A cysteine, set in a short loop between a helix and a strand, was the most distinctive residue of this site on a winged helix DNA-binding domain-containing protein from Treponema. The binder was a nanobody, numbered sequentially along its chain. Every structure and binding effect described here was computed, and none was measured.

Target sequence, possibly a single domain: MSIPDNTETSFDHRLIDEQLSSRLRLAVMSVLIGCEKIEFTLLREKVNATDGNLTAHCKKLENAGYLKVEKLFVNRKPLTLYSVTDEGRKAVKNYIKQLTSLIE

Starting nanobody: QVQLVESGGGMVQPGGSLRLSCAASGFDIFFYLISWVRRAPGKGPEWVSTIEWLGGITYYADSVKGRFTISRDNAKNTLYLQMNSLKPEDTALYYCARIAVQLRDGLAFAYWGQGTQVTVSS

Each mutant was built on and compared with the baseline, the best design so far. The first baseline was the starting nanobody, which had no reliable placement on the target.

The first mutant was L33F, in CDR1, and the predicted call was essentially unchanged binding. Neither leucine nor phenylalanine gave a dependable pose, so there were no contacts to interpret, and the change was set aside.

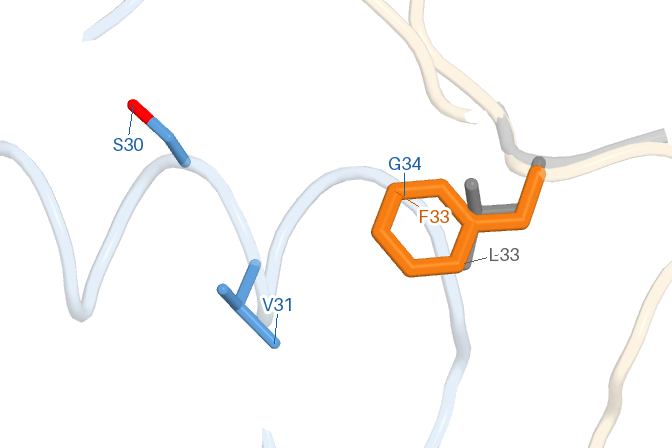
L33F is shown near target S30, V31 and G34, with the old side chain gray, the new one orange and target residues blue. These views use one predicted model apiece and draw its polar contacts as dashes; only those that persist from model to model count as bonds in the text.

Predicted affinity for V101E, in CDR3, was compromised. A small hydrophobic side chain became an acid, but with both poses uncertain, no contact could explain the loss. Valine stayed.

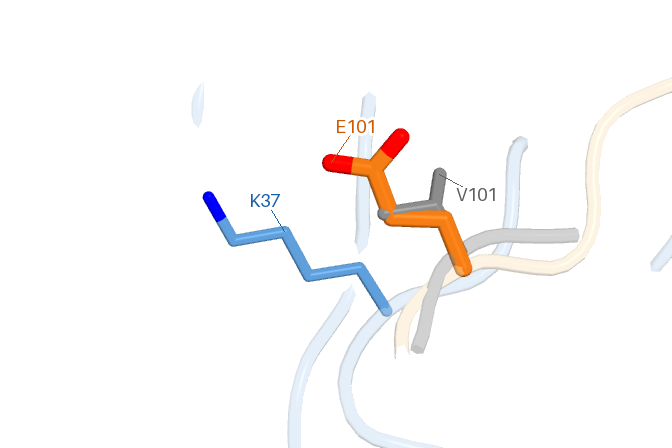
V101E is shown beside target K37.

Q102W, compared with the baseline, was predicted to enhance affinity, and it was kept. A credible pose appeared, with this CDR3 tryptophan against target C35, I38, L42 and K46 and its backbone hydrogen-bonded to that of target K37 and E39. The broad indole probably anchored the loop alongside the target's strand.

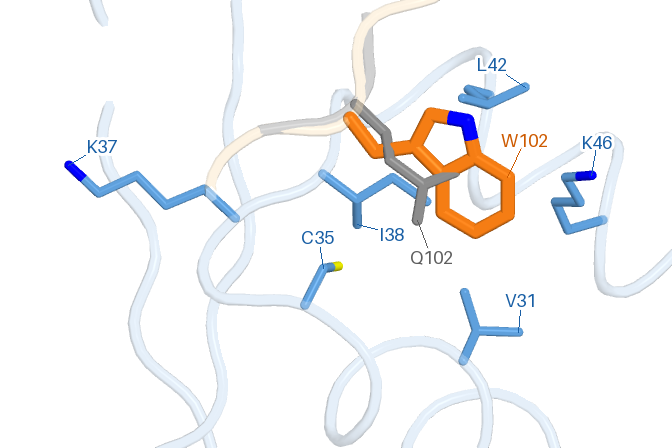
Q102W is shown among target C35, K37, I38, L42 and K46.

Y32F+R98K pushed predicted binding downward and was dropped. Binder Y32 had rested on target R89, and binder R98 had formed a salt bridge with target E36. Although both changes were conservative, the pose became uncertain again, and neither could be blamed alone.

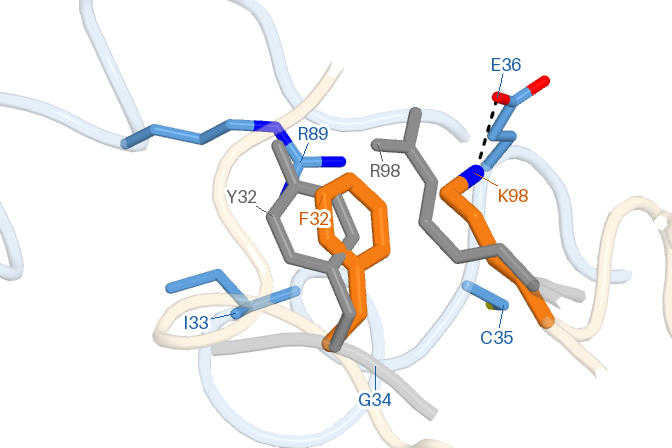
Y32F+R98K is shown with target G34, C35, E36 and R89.

L33F was tried again, and the predicted call was much stronger binding. Phenylalanine kept leucine's packing and backbone hydrogen bond with target G34 and also reached target V31. Binder W53 gained target I96, and binder I99 replaced W102 against target C35. A change that had been neutral earlier now joined the baseline, plausibly because W102 had established a pose in which the ring could contribute.

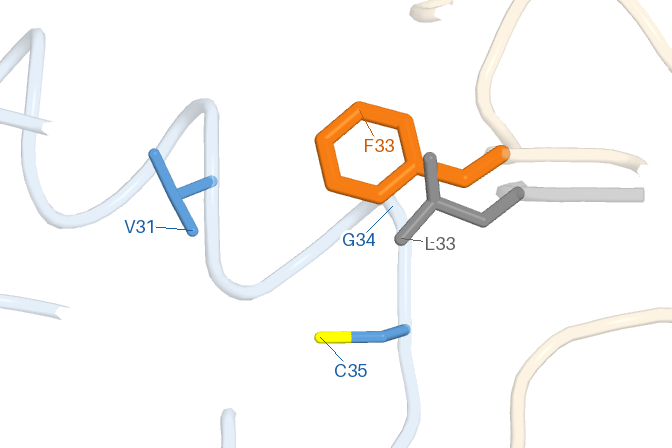
L33F is shown with target V31, G34 and C35.

Predicted affinity for V101I was about unaltered. Isoleucine lay against target K37 just as valine had, and its extra carbon found no new partner, so valine remained.

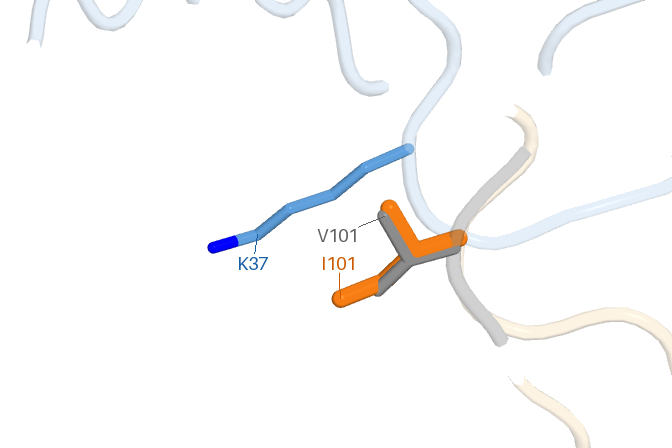
V101I is shown next to target K37.

I29F+Y32R was predicted to enhance affinity over the baseline, and both changes were carried forward. Binder position 29 made no lasting target contact before or after. Binder Y32 had packed against and hydrogen-bonded to target R89, whereas arginine formed a salt bridge with target E36, despite the nearby positive charge of R89. Binder D28 also gained a salt bridge with target K93, and binder F31 took over target I96 from W53. Better charge pairing may have helped, though neither change was tested alone.

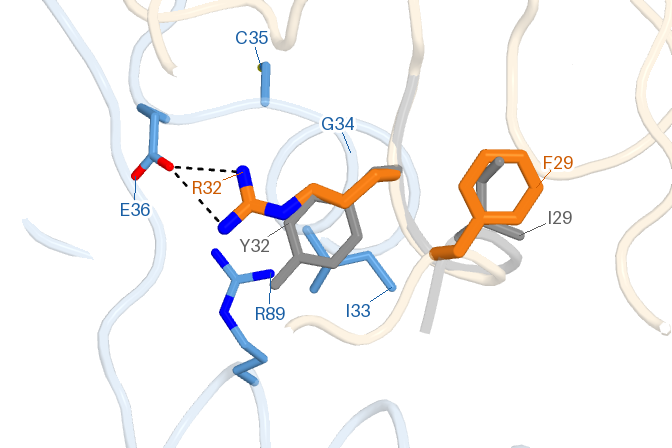
I29F+Y32R is shown with target I33, G34, C35, E36 and R89.

Basically, A100G moved predicted binding nowhere, and alanine stayed. Glycine kept the backbone hydrogen bond to target K37 and added one to target E36, while binder W102 regained target C35. Binder E52 and Y59, however, lost their polar contacts with target K46, perhaps cancelling the gains.

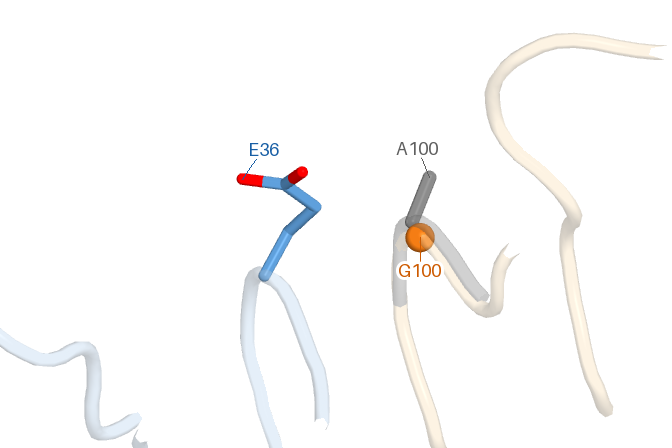
A100G is shown beside target E36.

Next came I99V+A110S, for which the predicted call was enhanced binding, making it the baseline. Valine still touched target C35 but lost isoleucine's backbone hydrogen bond with target E36. Serine hydrogen-bonded to that glutamate, where alanine had made no stable contact. Binder A100 also bonded to the backbone of target E36, binder R32 bonded to that of target G34, and binder F33 reached target C35. Together, the changes seemed to improve the fit around the target's loop.

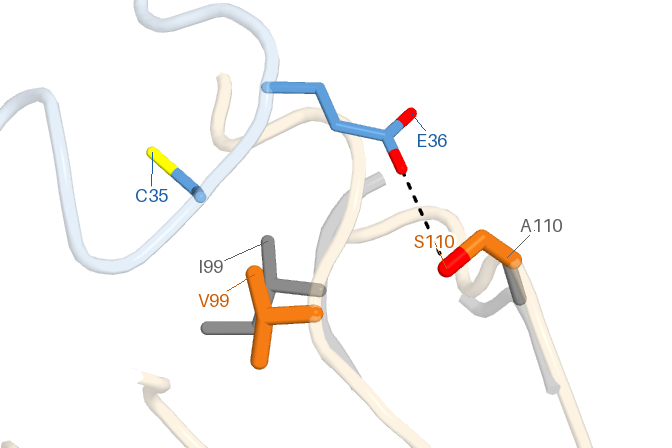
I99V+A110S is shown with target C35 and E36.

Predicted affinity for I34M+A100G was improved, and the pair was kept. The contacts did not explain why. Binder position 34 had no steady hold on the target with either side chain, and glycine made the same backbone bonds to target E36 and K37 as alanine. Meanwhile, binder W102 lost target I38, and binder S110 lost its hydrogen bond to target E36. A100G had been neutral alone, but on a different baseline, so methionine could not simply take the credit.

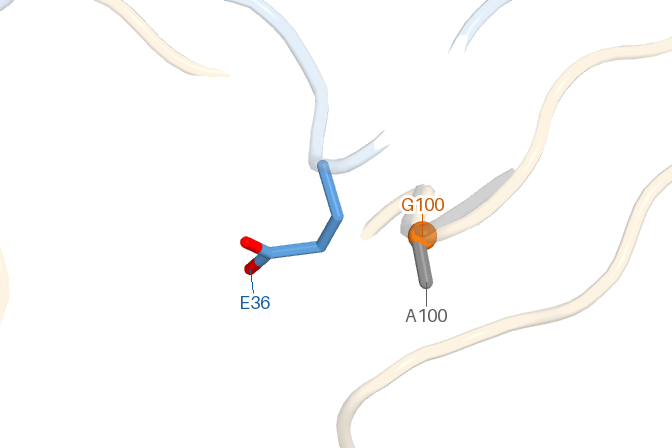
The A100G change is shown near target E36.

F31L, compared with the baseline, was predicted to reduce affinity and was discarded. Phenylalanine had spanned target I33, K93 and I96, and leucine fell short of I96. Binder F33 also lost target C35, although binder S110 recovered its hydrogen bond. This largely hydrophobic patch apparently suited the ring's greater reach.

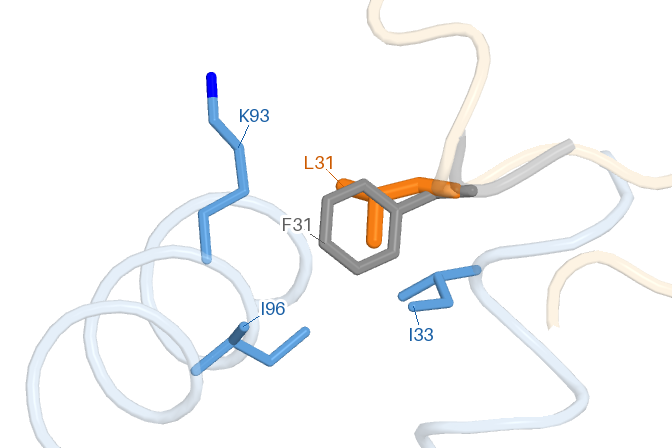
F31L is shown against target I33, K93 and I96.

Y59D, in CDR2, pushed predicted binding downward, so tyrosine stayed. Its hydrogen bond to target K46 disappeared, and aspartate found no regular partner, probably being too short to reach the lysine despite its complementary charge. Elsewhere, binder F33 lost target C35, while packing was gained on target G34 and I38.

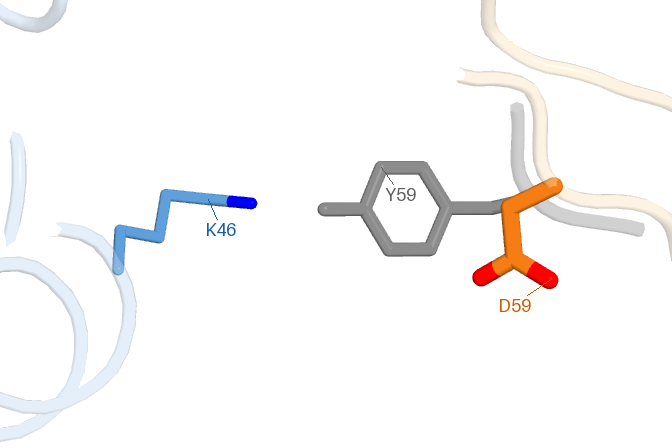
Y59D is shown with target K46.

For F33W+L103I, the predicted call was reduced binding, and neither change was kept. Tryptophan retained phenylalanine's contacts and added target I38 and K46. Isoleucine retained leucine's contact with target L79 and added target E39, but neighbouring binder R104 lost its hydrogen bond to the backbone of target T41. The extra packing may have come at the cost of disturbing CDR3, through either change.

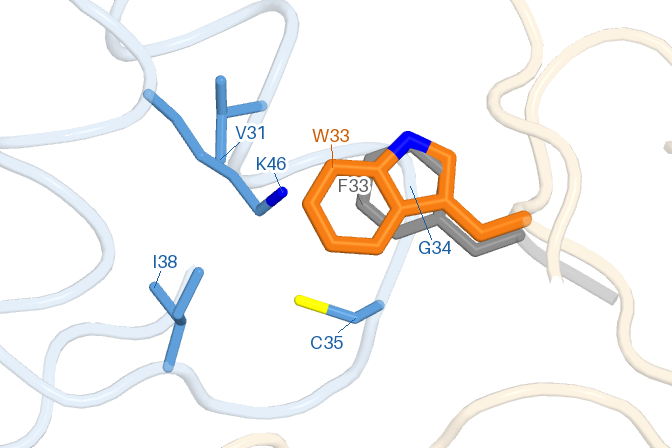
The F33W change is shown among target V31, G34, C35, I38 and K46.

Predicted affinity for R98G was roughly unaltered, and the baseline stood. Glycine gave up the salt bridge with target E36, and binder R32 lost its bond to target G34, while binder W102 regained target I38. The bridge looked dispensable, perhaps because R32 also paired with that glutamate.

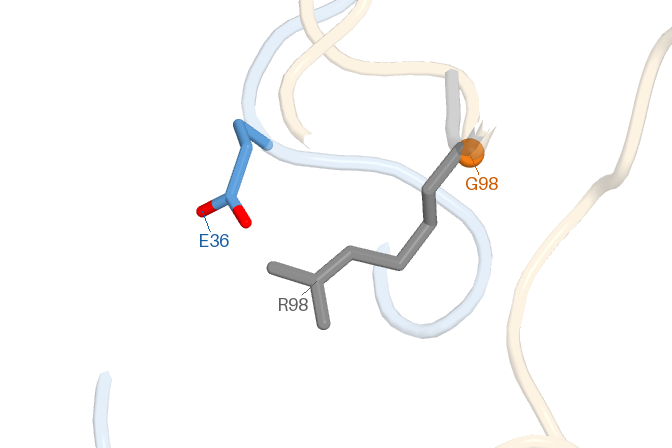
R98G is shown near target E36.

F33Y was predicted to preserve the baseline's affinity and was not adopted. Tyrosine exchanged packing on target V31 for a hydrogen bond to its backbone, while keeping target G34 and C35. Binder R32 gained packing on target G34, and binder L103 lost target L79. The trades appeared to balance.

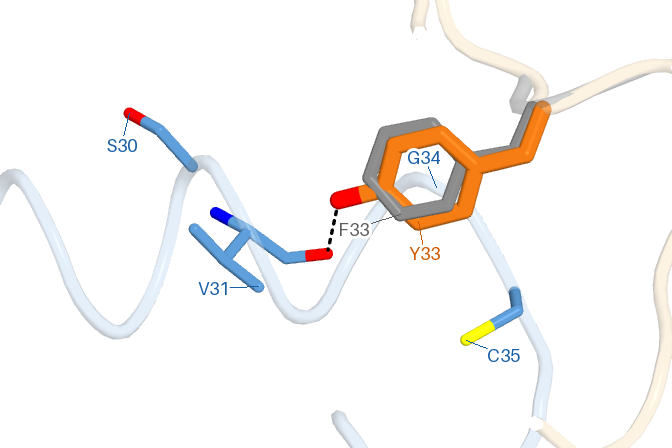
F33Y is shown with target S30, V31, G34 and C35.

Basically, F33N+L103Y left predicted binding where it was, and the baseline held. Asparagine lost the ring's packing on target V31 and C35 but stayed against target G34, adding a hydrogen bond to its backbone. Tyrosine extended leucine's contact with target L79 to target L81, and binder L54 now covered target V31. Such gains may have offset the missing ring, though the changes were not separated.

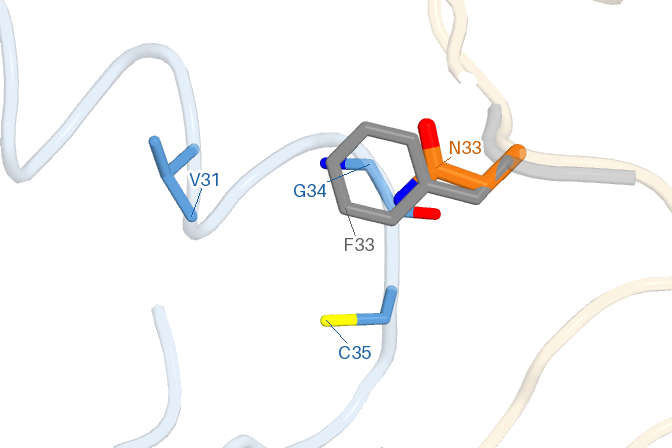
The F33N change is shown with target V31, G34 and C35.

W53M+L103T followed, with a predicted call of reduced binding, and was dropped. The CDR2 tryptophan had hydrogen-bonded to the backbone of target S30 and, in this baseline, lain across target S30, I33 and I96. Methionine kept only the packing on S30. Threonine touched target E39 in place of L79, and binder R104 again lost its bond to the backbone of target T41. Lost hydrophobic cover at either position could have contributed.

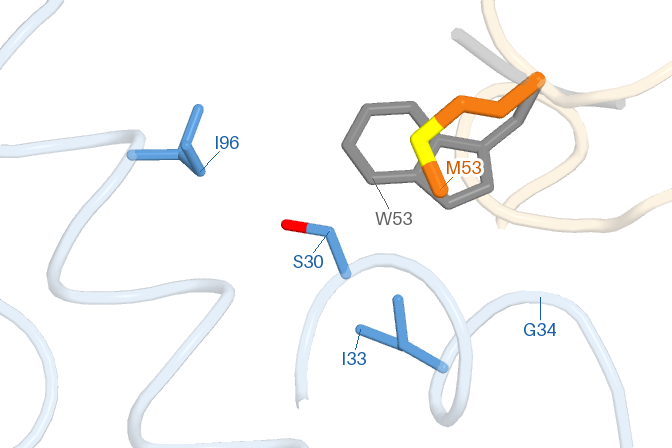
The W53M change is shown with target S30, I33, G34 and I96.

G100Y pushed predicted binding downward, so glycine remained. Tyrosine preserved the backbone bonds to target E36 and K37 and pressed against E36, but binder R98 lost its salt bridge and binder L103 left target L79. Each loss had been tolerated in other mutants, so crowding at a position suited to alanine or glycine was a plausible further cause.

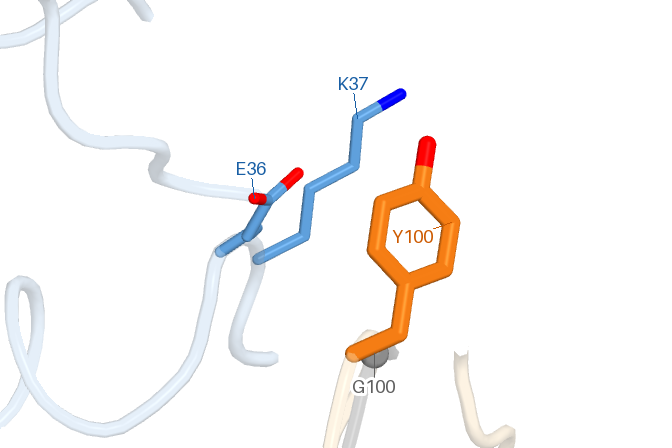
G100Y is shown beside target E36 and K37.

The best design overall was I29F+Y32R+L33F+I34M+I99V+A100G+Q102W+A110S. It had a confidently modelled interface and was predicted to bind far better than the start.

Final nanobody: QVQLVESGGGMVQPGGSLRLSCAASGFDFFFRFMSWVRRAPGKGPEWVSTIEWLGGITYYADSVKGRFTISRDNAKNTLYLQMNSLKPEDTALYYCARVGVWLRDGLAFSYWGQGTQVTVSS

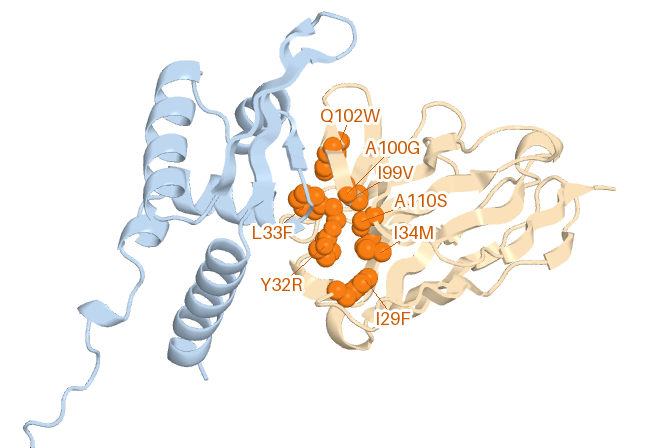
The whole final complex is shown with the target pale blue, the binder pale orange and side chains that differ from the start as orange spheres.

The predictions favored a binder that gripped the backbone around target C35 and packed aromatic rings on either side. In CDR3, that meant tryptophan at 102 against target L42 and K46, a small residue at 100 bonding to target E36 and K37, valine or isoleucine at 101, and leucine at 103 on target L79. Over the target's helices, it meant binder F31, F33 and W53, with tyrosine also tolerated at 33. Around this core, binder D28, R32, E52 and R104 paired with target K93, E36, K46 and E45, respectively, and binder Y59 reached target K46. The predictions argued against bulk at binder position 100, acids at 59 or 101, and leucine at 31. Less certainly, because the changes came in pairs, they also disfavored tryptophan at 33, methionine at 53, and isoleucine or threonine at 103.